# Fitting a two-helix minibinder to a MarR family regulator

The binder in this story covers a mostly helical surface near the N-terminus of a DNA-binding MarR family transcriptional regulator from Streptosporangiales. A long target helix runs through the site, offering nonpolar patches among charged side chains, and an arginine-rich helix lies beyond one end. The 63-residue binder lays two helices, joined by a loop of aspartates and glycines, along this surface.

The target sequence: MEKAWLEPDEQDVWRGFLRMNAWIYDELEHDLRTRDGLSLIEYGILAHLSEAPGQRMRMRNLAETVIVSKSRLSHQIARLERDGNVRRENCEDDRRGFWAILTDKGAETLGRAAPGHATRVRSLMFDRLSREQVDQLRKIVDTLGGDHPDQGVRRGGRGGGREARGDRTTPD

The starting binder: MSEQARKTLEDAAEVGKAVKRAAEYAKEDDDDDGDGGGNKDVVAMLLFQLLTLLYMLYMQLQQ

All structures and outcomes here are computed, and none has been measured in the lab. Each mutant is built from and compared with the working design, meaning the best binder so far.

## The polar edge around the target's Glu29 and His30

The first mutant combines Y25P and K40Y. The binder's Tyr25 rests against the target's Glu29, His30 and Arg33 and hydrogen-bonds to that histidine, while its Lys40 leans on the target's Arg72. Predicted affinity decreases sharply, and no reliable bound structure emerges. Proline removes the ring and interrupts the backbone hydrogen bonding of the first helix, making it the likelier culprit, though the edits are not tested separately.

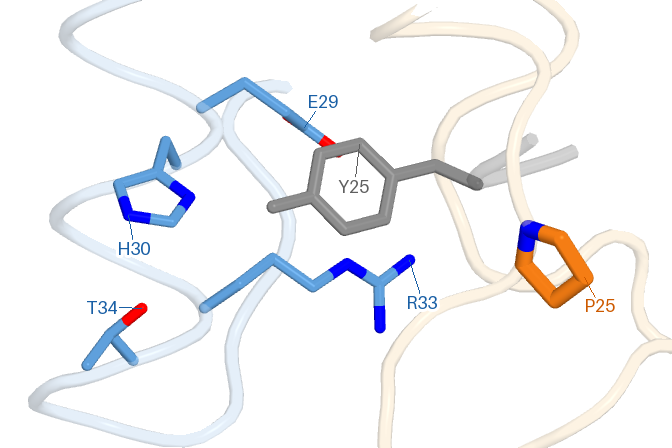
Y25P beside the target's Glu29, His30 and Arg33, with the old side chain in gray, the new one in orange and target residues in blue. Dashes in these pictures mark polar contacts in a single prediction; the text counts only contacts that most of the models share.

Next come D29E and N39F. The binder's Asp29 forms salt bridges with the target's Arg33 and Arg79, and its Asn39 hydrogen-bonds to the target's Glu29. The result is a large decrease in predicted affinity, with the binder's position left uncertain. Glutamate keeps the charge but may carry it too far, and phenylalanine cannot replace asparagine's hydrogen bond. Either could be responsible.

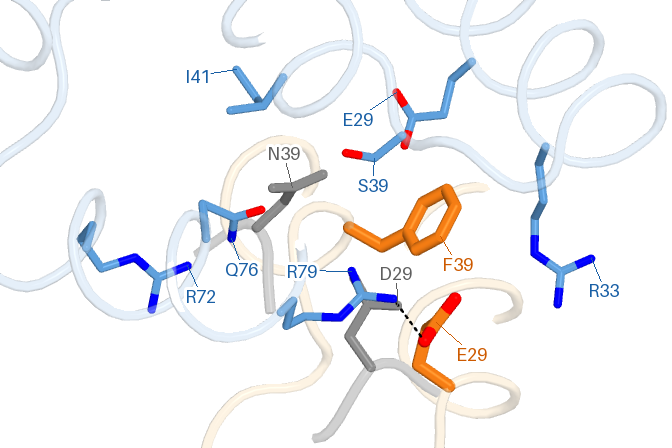
N39F and D29E among target residues including Glu29, Arg33, Arg72 and Arg79.

D29N takes the charge off that same bridging aspartate, and its partner V42A trims a binder valine that touches the target's Tyr25. Predicted affinity again decreases steeply, and there is no trustworthy complex to inspect. Losing the salt bridges is a plausible cause, but alanine also offers the tyrosine less surface.

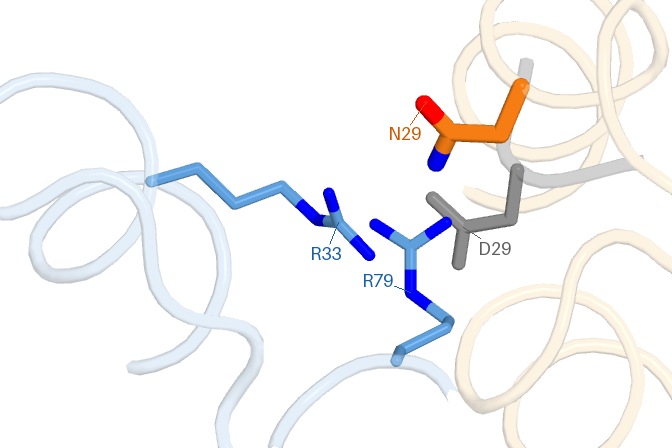
D29N with the target's Arg33 and Arg79.

Another mutant pairs R21Q with D35N. The binder's Arg21 makes a salt bridge to the target's Asp26 and a hydrogen bond to His30, whereas Asp35, in the binder's loop, only grazes the target's His75. Here too, predicted affinity decreases greatly and the binding mode is unresolved. Arg21 has more contacts to lose, but both edits remove a charge and either may matter.

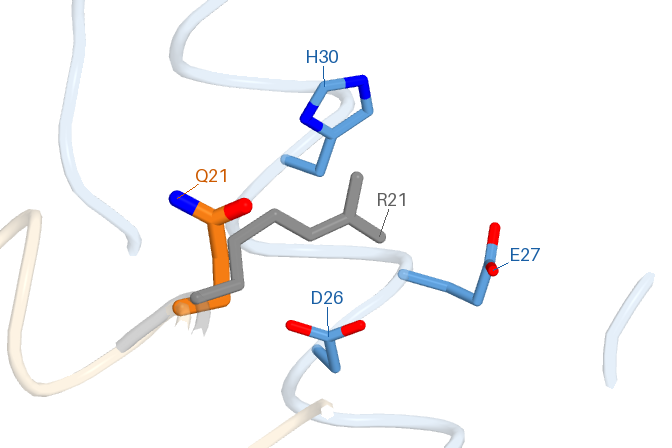
R21Q near the target's Asp26, Glu27 and His30.

## The central helix and its flanking arginines

V42Y, on its own, puts a large aromatic ring where the binder's valine meets the target's Tyr25. Predicted affinity decreases, and the mutant cannot be placed with confidence. The likely reading is that this spot has too little room for a tyrosine.

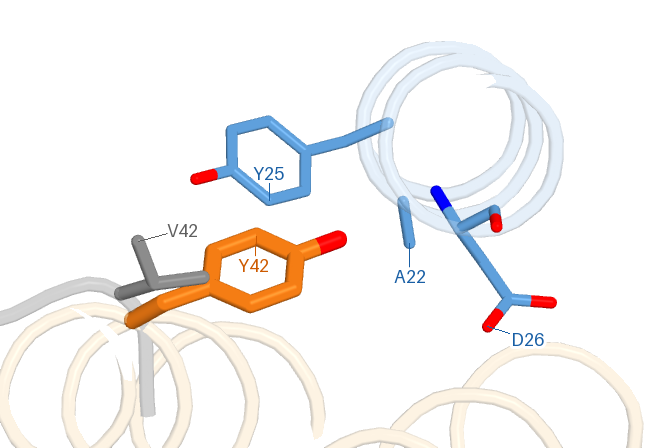
V42Y with the target's Ala22, Tyr25 and Asp26.

E14Q and D33E are both conservative edits. The binder's Glu14 lies against the target's Arg19, and its Asp33 touches Arg79 and forms a salt bridge with Arg82. Predicted affinity is essentially unchanged, so the starting binder remains the working design. Gln14 still contacts Arg19, while Glu33 only brushes Arg82. The salt bridge from position 33 therefore seems dispensable.

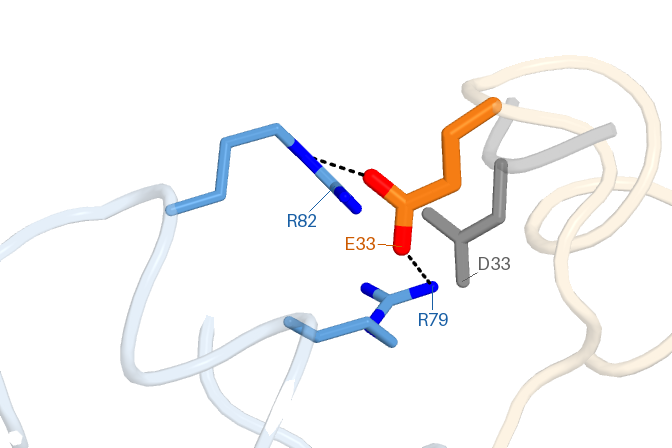
D33E beside the target's Arg79 and Arg82.

T8A and D41W act at opposite ends of the site, where the binder's Thr8 touches the target's Arg15 and its Asp41 touches Arg72. Together they decrease predicted affinity and leave no dependable pose. Tryptophan may be too bulky a replacement for an acid beside an arginine, or the threonine contact may be missed.

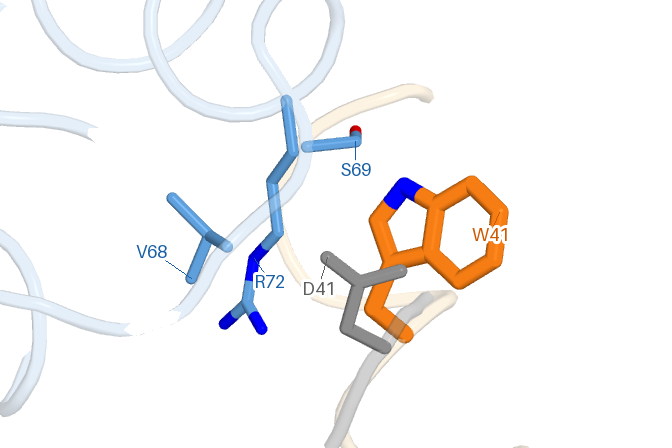
D41W near the target's Val68, Ser69 and Arg72.

L46Y changes a leucine on the binder's second helix that sits against the target's Ala22. A decrease in predicted affinity follows, again without a well-defined complex. Tyrosine brings both a ring and a hydroxyl to a nonpolar contact, and this mutant alone cannot say which is the trouble.

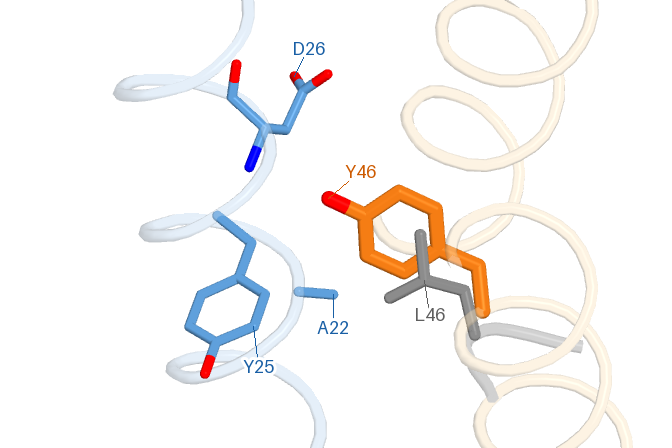
L46Y facing the target's Ala22, Tyr25 and Asp26.

On the first helix, V15A shortens a binder valine that nestles against the target's Arg19 and Ala22. Predicted affinity decreases dramatically, and the binder no longer finds a convincing position. Because the target's alanine is so small, the binder probably has to supply the bulk here, and losing two methyl groups could leave a gap in the middle of the interface.

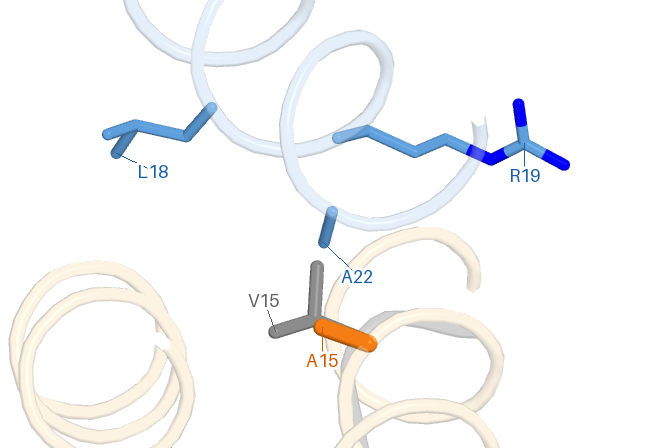
V15A with the target's Leu18, Arg19 and Ala22.

The next mutant carries A18I and D33R. The binder's Ala18 touches the target's Ala22 and Asp26, and Asp33 is the acid paired with the target's Arg82. Predicted affinity increases, and this becomes the working design. Ile18 keeps alanine's contacts and also reaches the target's Trp23, while the binder's Leu46 picks up the target's Tyr25. The binder's new Arg33 lands near Arg82, an unpromising meeting of like charges. Better nonpolar packing by isoleucine is the more natural explanation, although no mutant isolates it.

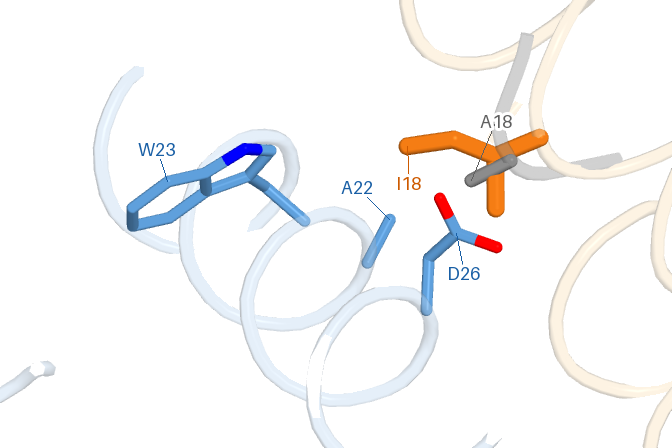
A18I with the target's Ala22, Trp23 and Asp26.

## The target's N-terminal end

D11A removes a binder aspartate that lies against the target's Arg15 and Arg19 and forms salt bridges with both. Predicted affinity increases, and the edit joins the working design. Ala11 still touches both arginines, and new contacts appear nearby: the binder's Gln4 hydrogen-bonds to the target's Asp12 and Arg15, and its Lys7 pairs with Asp12. A small, helix-friendly residue may let this end of the binder settle more snugly. A modelled salt bridge is not always worth the cost of crowding a charge into an interface.

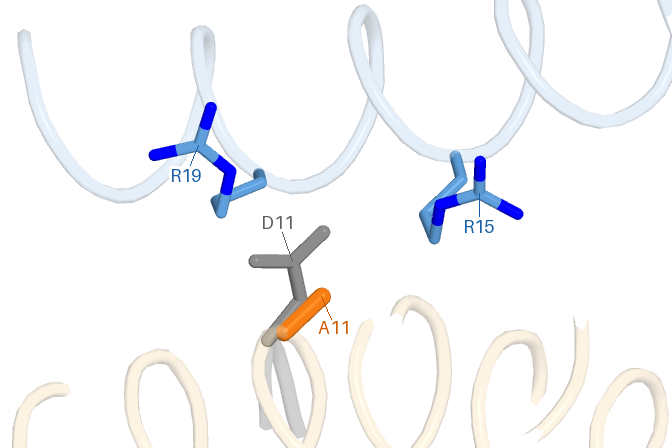
D11A beside the target's Arg15 and Arg19.

V43I and M56E both fall on the binder's second helix. Val43 has no consistent contact with the target, while Met56 lies across the target's Trp5, Gln11 and Arg15. This pair brings a steep decrease in predicted affinity. Ile43 also stays clear of the target, and Glu56 retains only Trp5. Replacing a flexible, greasy side chain with a charged one probably spoils this patch, though isoleucine could also disturb the binder's own packing.

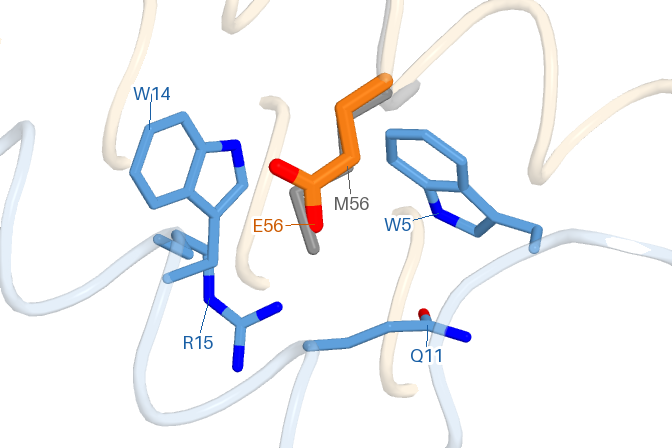
M56E among the target's Trp5, Gln11, Trp14 and Arg15.

## Around the target's Ala22 and Tyr25

N39Y replaces a binder asparagine that, in the current working design, touches the target's Ile41. Predicted affinity decreases. Tyr39 finds no lasting partner, and although the binder's Val42 now reaches Ile41, its Leu46 loses the target's Tyr25 and its Gly37 loses a backbone hydrogen bond to Gln76. With these neighbors, the ring seems to shift the second helix without adding a contact of its own.

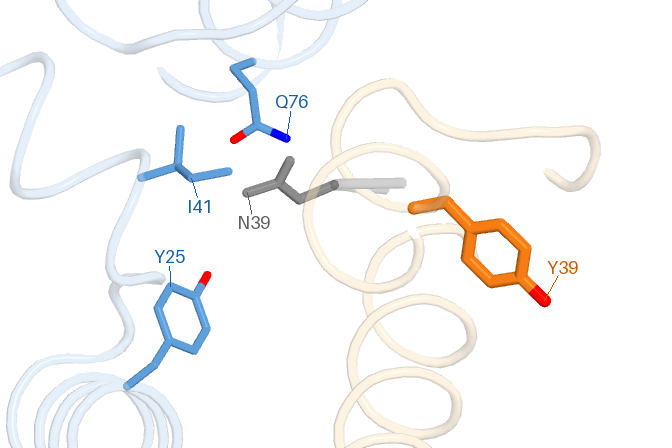
N39Y with the target's Tyr25, Ile41 and Gln76.

E14V and I18P return to the first helix. The binder's Glu14 now has a salt bridge to the target's Arg19, and Ile18 covers Ala22, Trp23 and Asp26. Predicted affinity decreases heavily, and no credible complex is found. Since an uncharged glutamine was tolerated at position 14 earlier, suspicion falls mainly on proline, which would both distort the helix and give up isoleucine's packing.

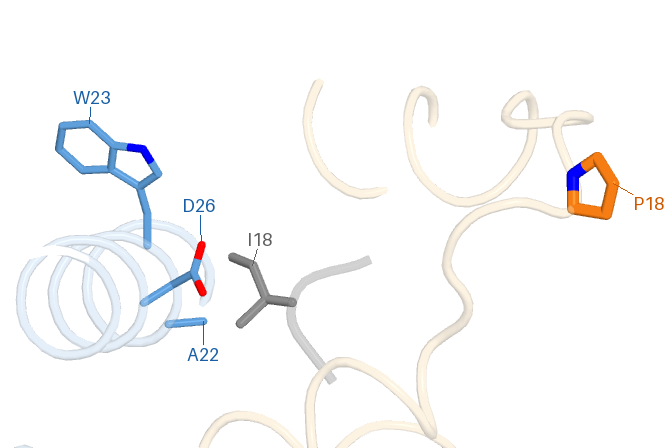
I18P, laid onto the working design's pose, with the target's Ala22, Trp23 and Asp26.

L46F tries phenylalanine in place of the binder leucine that now contacts the target's Ala22 and Tyr25. Predicted affinity holds about level, and the working design keeps its leucine. Phe46 touches the same residues, while the binder's Gly37 lets go of Gln76. A ring evidently can fit, which suggests that the hydroxyl was the problem in L46Y, though that edit was made in a different background.

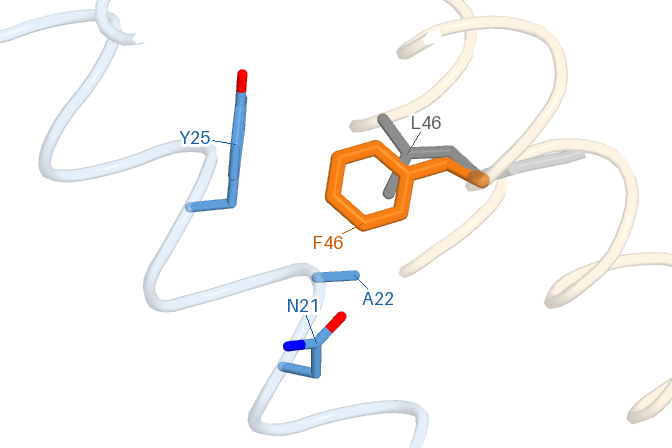
L46F with the target's Asn21, Ala22 and Tyr25.

N39Y then reappears alongside V42S. The binder's Asn39 touches the target's Ile41, and its Val42 rests on the target's Tyr25. Predicted affinity increases, and both edits are kept. Tyr39 now lies against the target's Glu29, Arg33 and Ser39, while Ser42 hydrogen-bonds to the target's Tyr25 and Glu29. The binder's Asp29 gives up its salt bridge to the target's Arg33, but its Glu28 takes over, and its Asp35 pairs with Arg79.

Since N39Y alone lowers predicted affinity, serine makes the difference in this pairing, perhaps by making room for the ring while adding hydrogen bonds. V42S is never tried alone, so it may equally depend on the tyrosine.

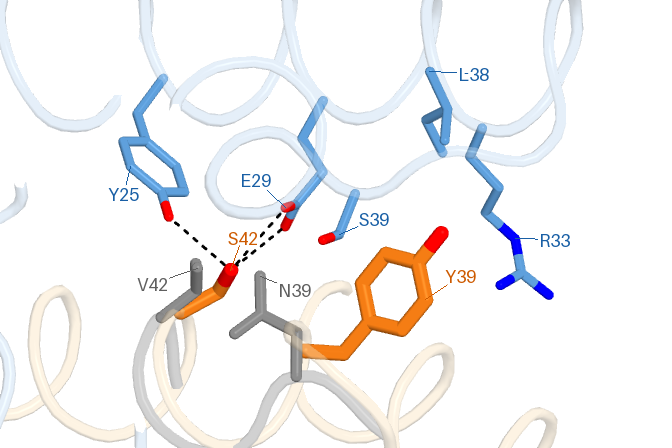
N39Y and V42S, with the previous binder laid onto the new pose, near the target's Tyr25, Glu29, Arg33, Leu38 and Ser39.

## The whole interface

That mutant is the best design overall. It carries D11A, A18I, D33R, N39Y and V42S, has a confidently modelled interface, and shows a large increase in predicted affinity over the start.

Its sequence: MSEQARKTLEAAAEVGKIVKRAAEYAKEDDDDRGDGGGYKDSVAMLLFQLLTLLYMLYMQLQQ

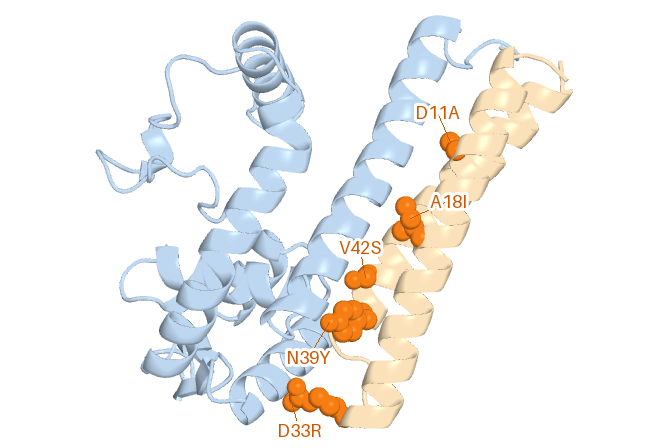
The final complex, with the target in pale blue, the binder in pale orange and side chains that differ from the start as orange spheres.

The predictions favor a close-fitting nonpolar center around the target's Ala22 and Trp23, supplied by binder valine at 15, isoleucine at 18 and leucine or phenylalanine at 46. Toward the target's N-terminus, they favor alanine over aspartate at binder position 11, facing Arg15 and Arg19, and methionine at 56 against Trp5.

At the polar edge, the favored binder keeps Arg21 for the target's Asp26, Tyr25 for His30 and Asp29 for Arg79, though these are only ever changed in paired edits. Tyrosine at binder position 39 is favored together with serine at 42, whose hydroxyl suits the target's Tyr25 and Glu29. Position 33 accepts either charge.

The predictions argue against shrinking the binder's Val15, placing tyrosine at 42 or 46, and introducing Tyr39 while Val42 remains. With less certainty, they also discourage proline within the first helix and an acid at position 56.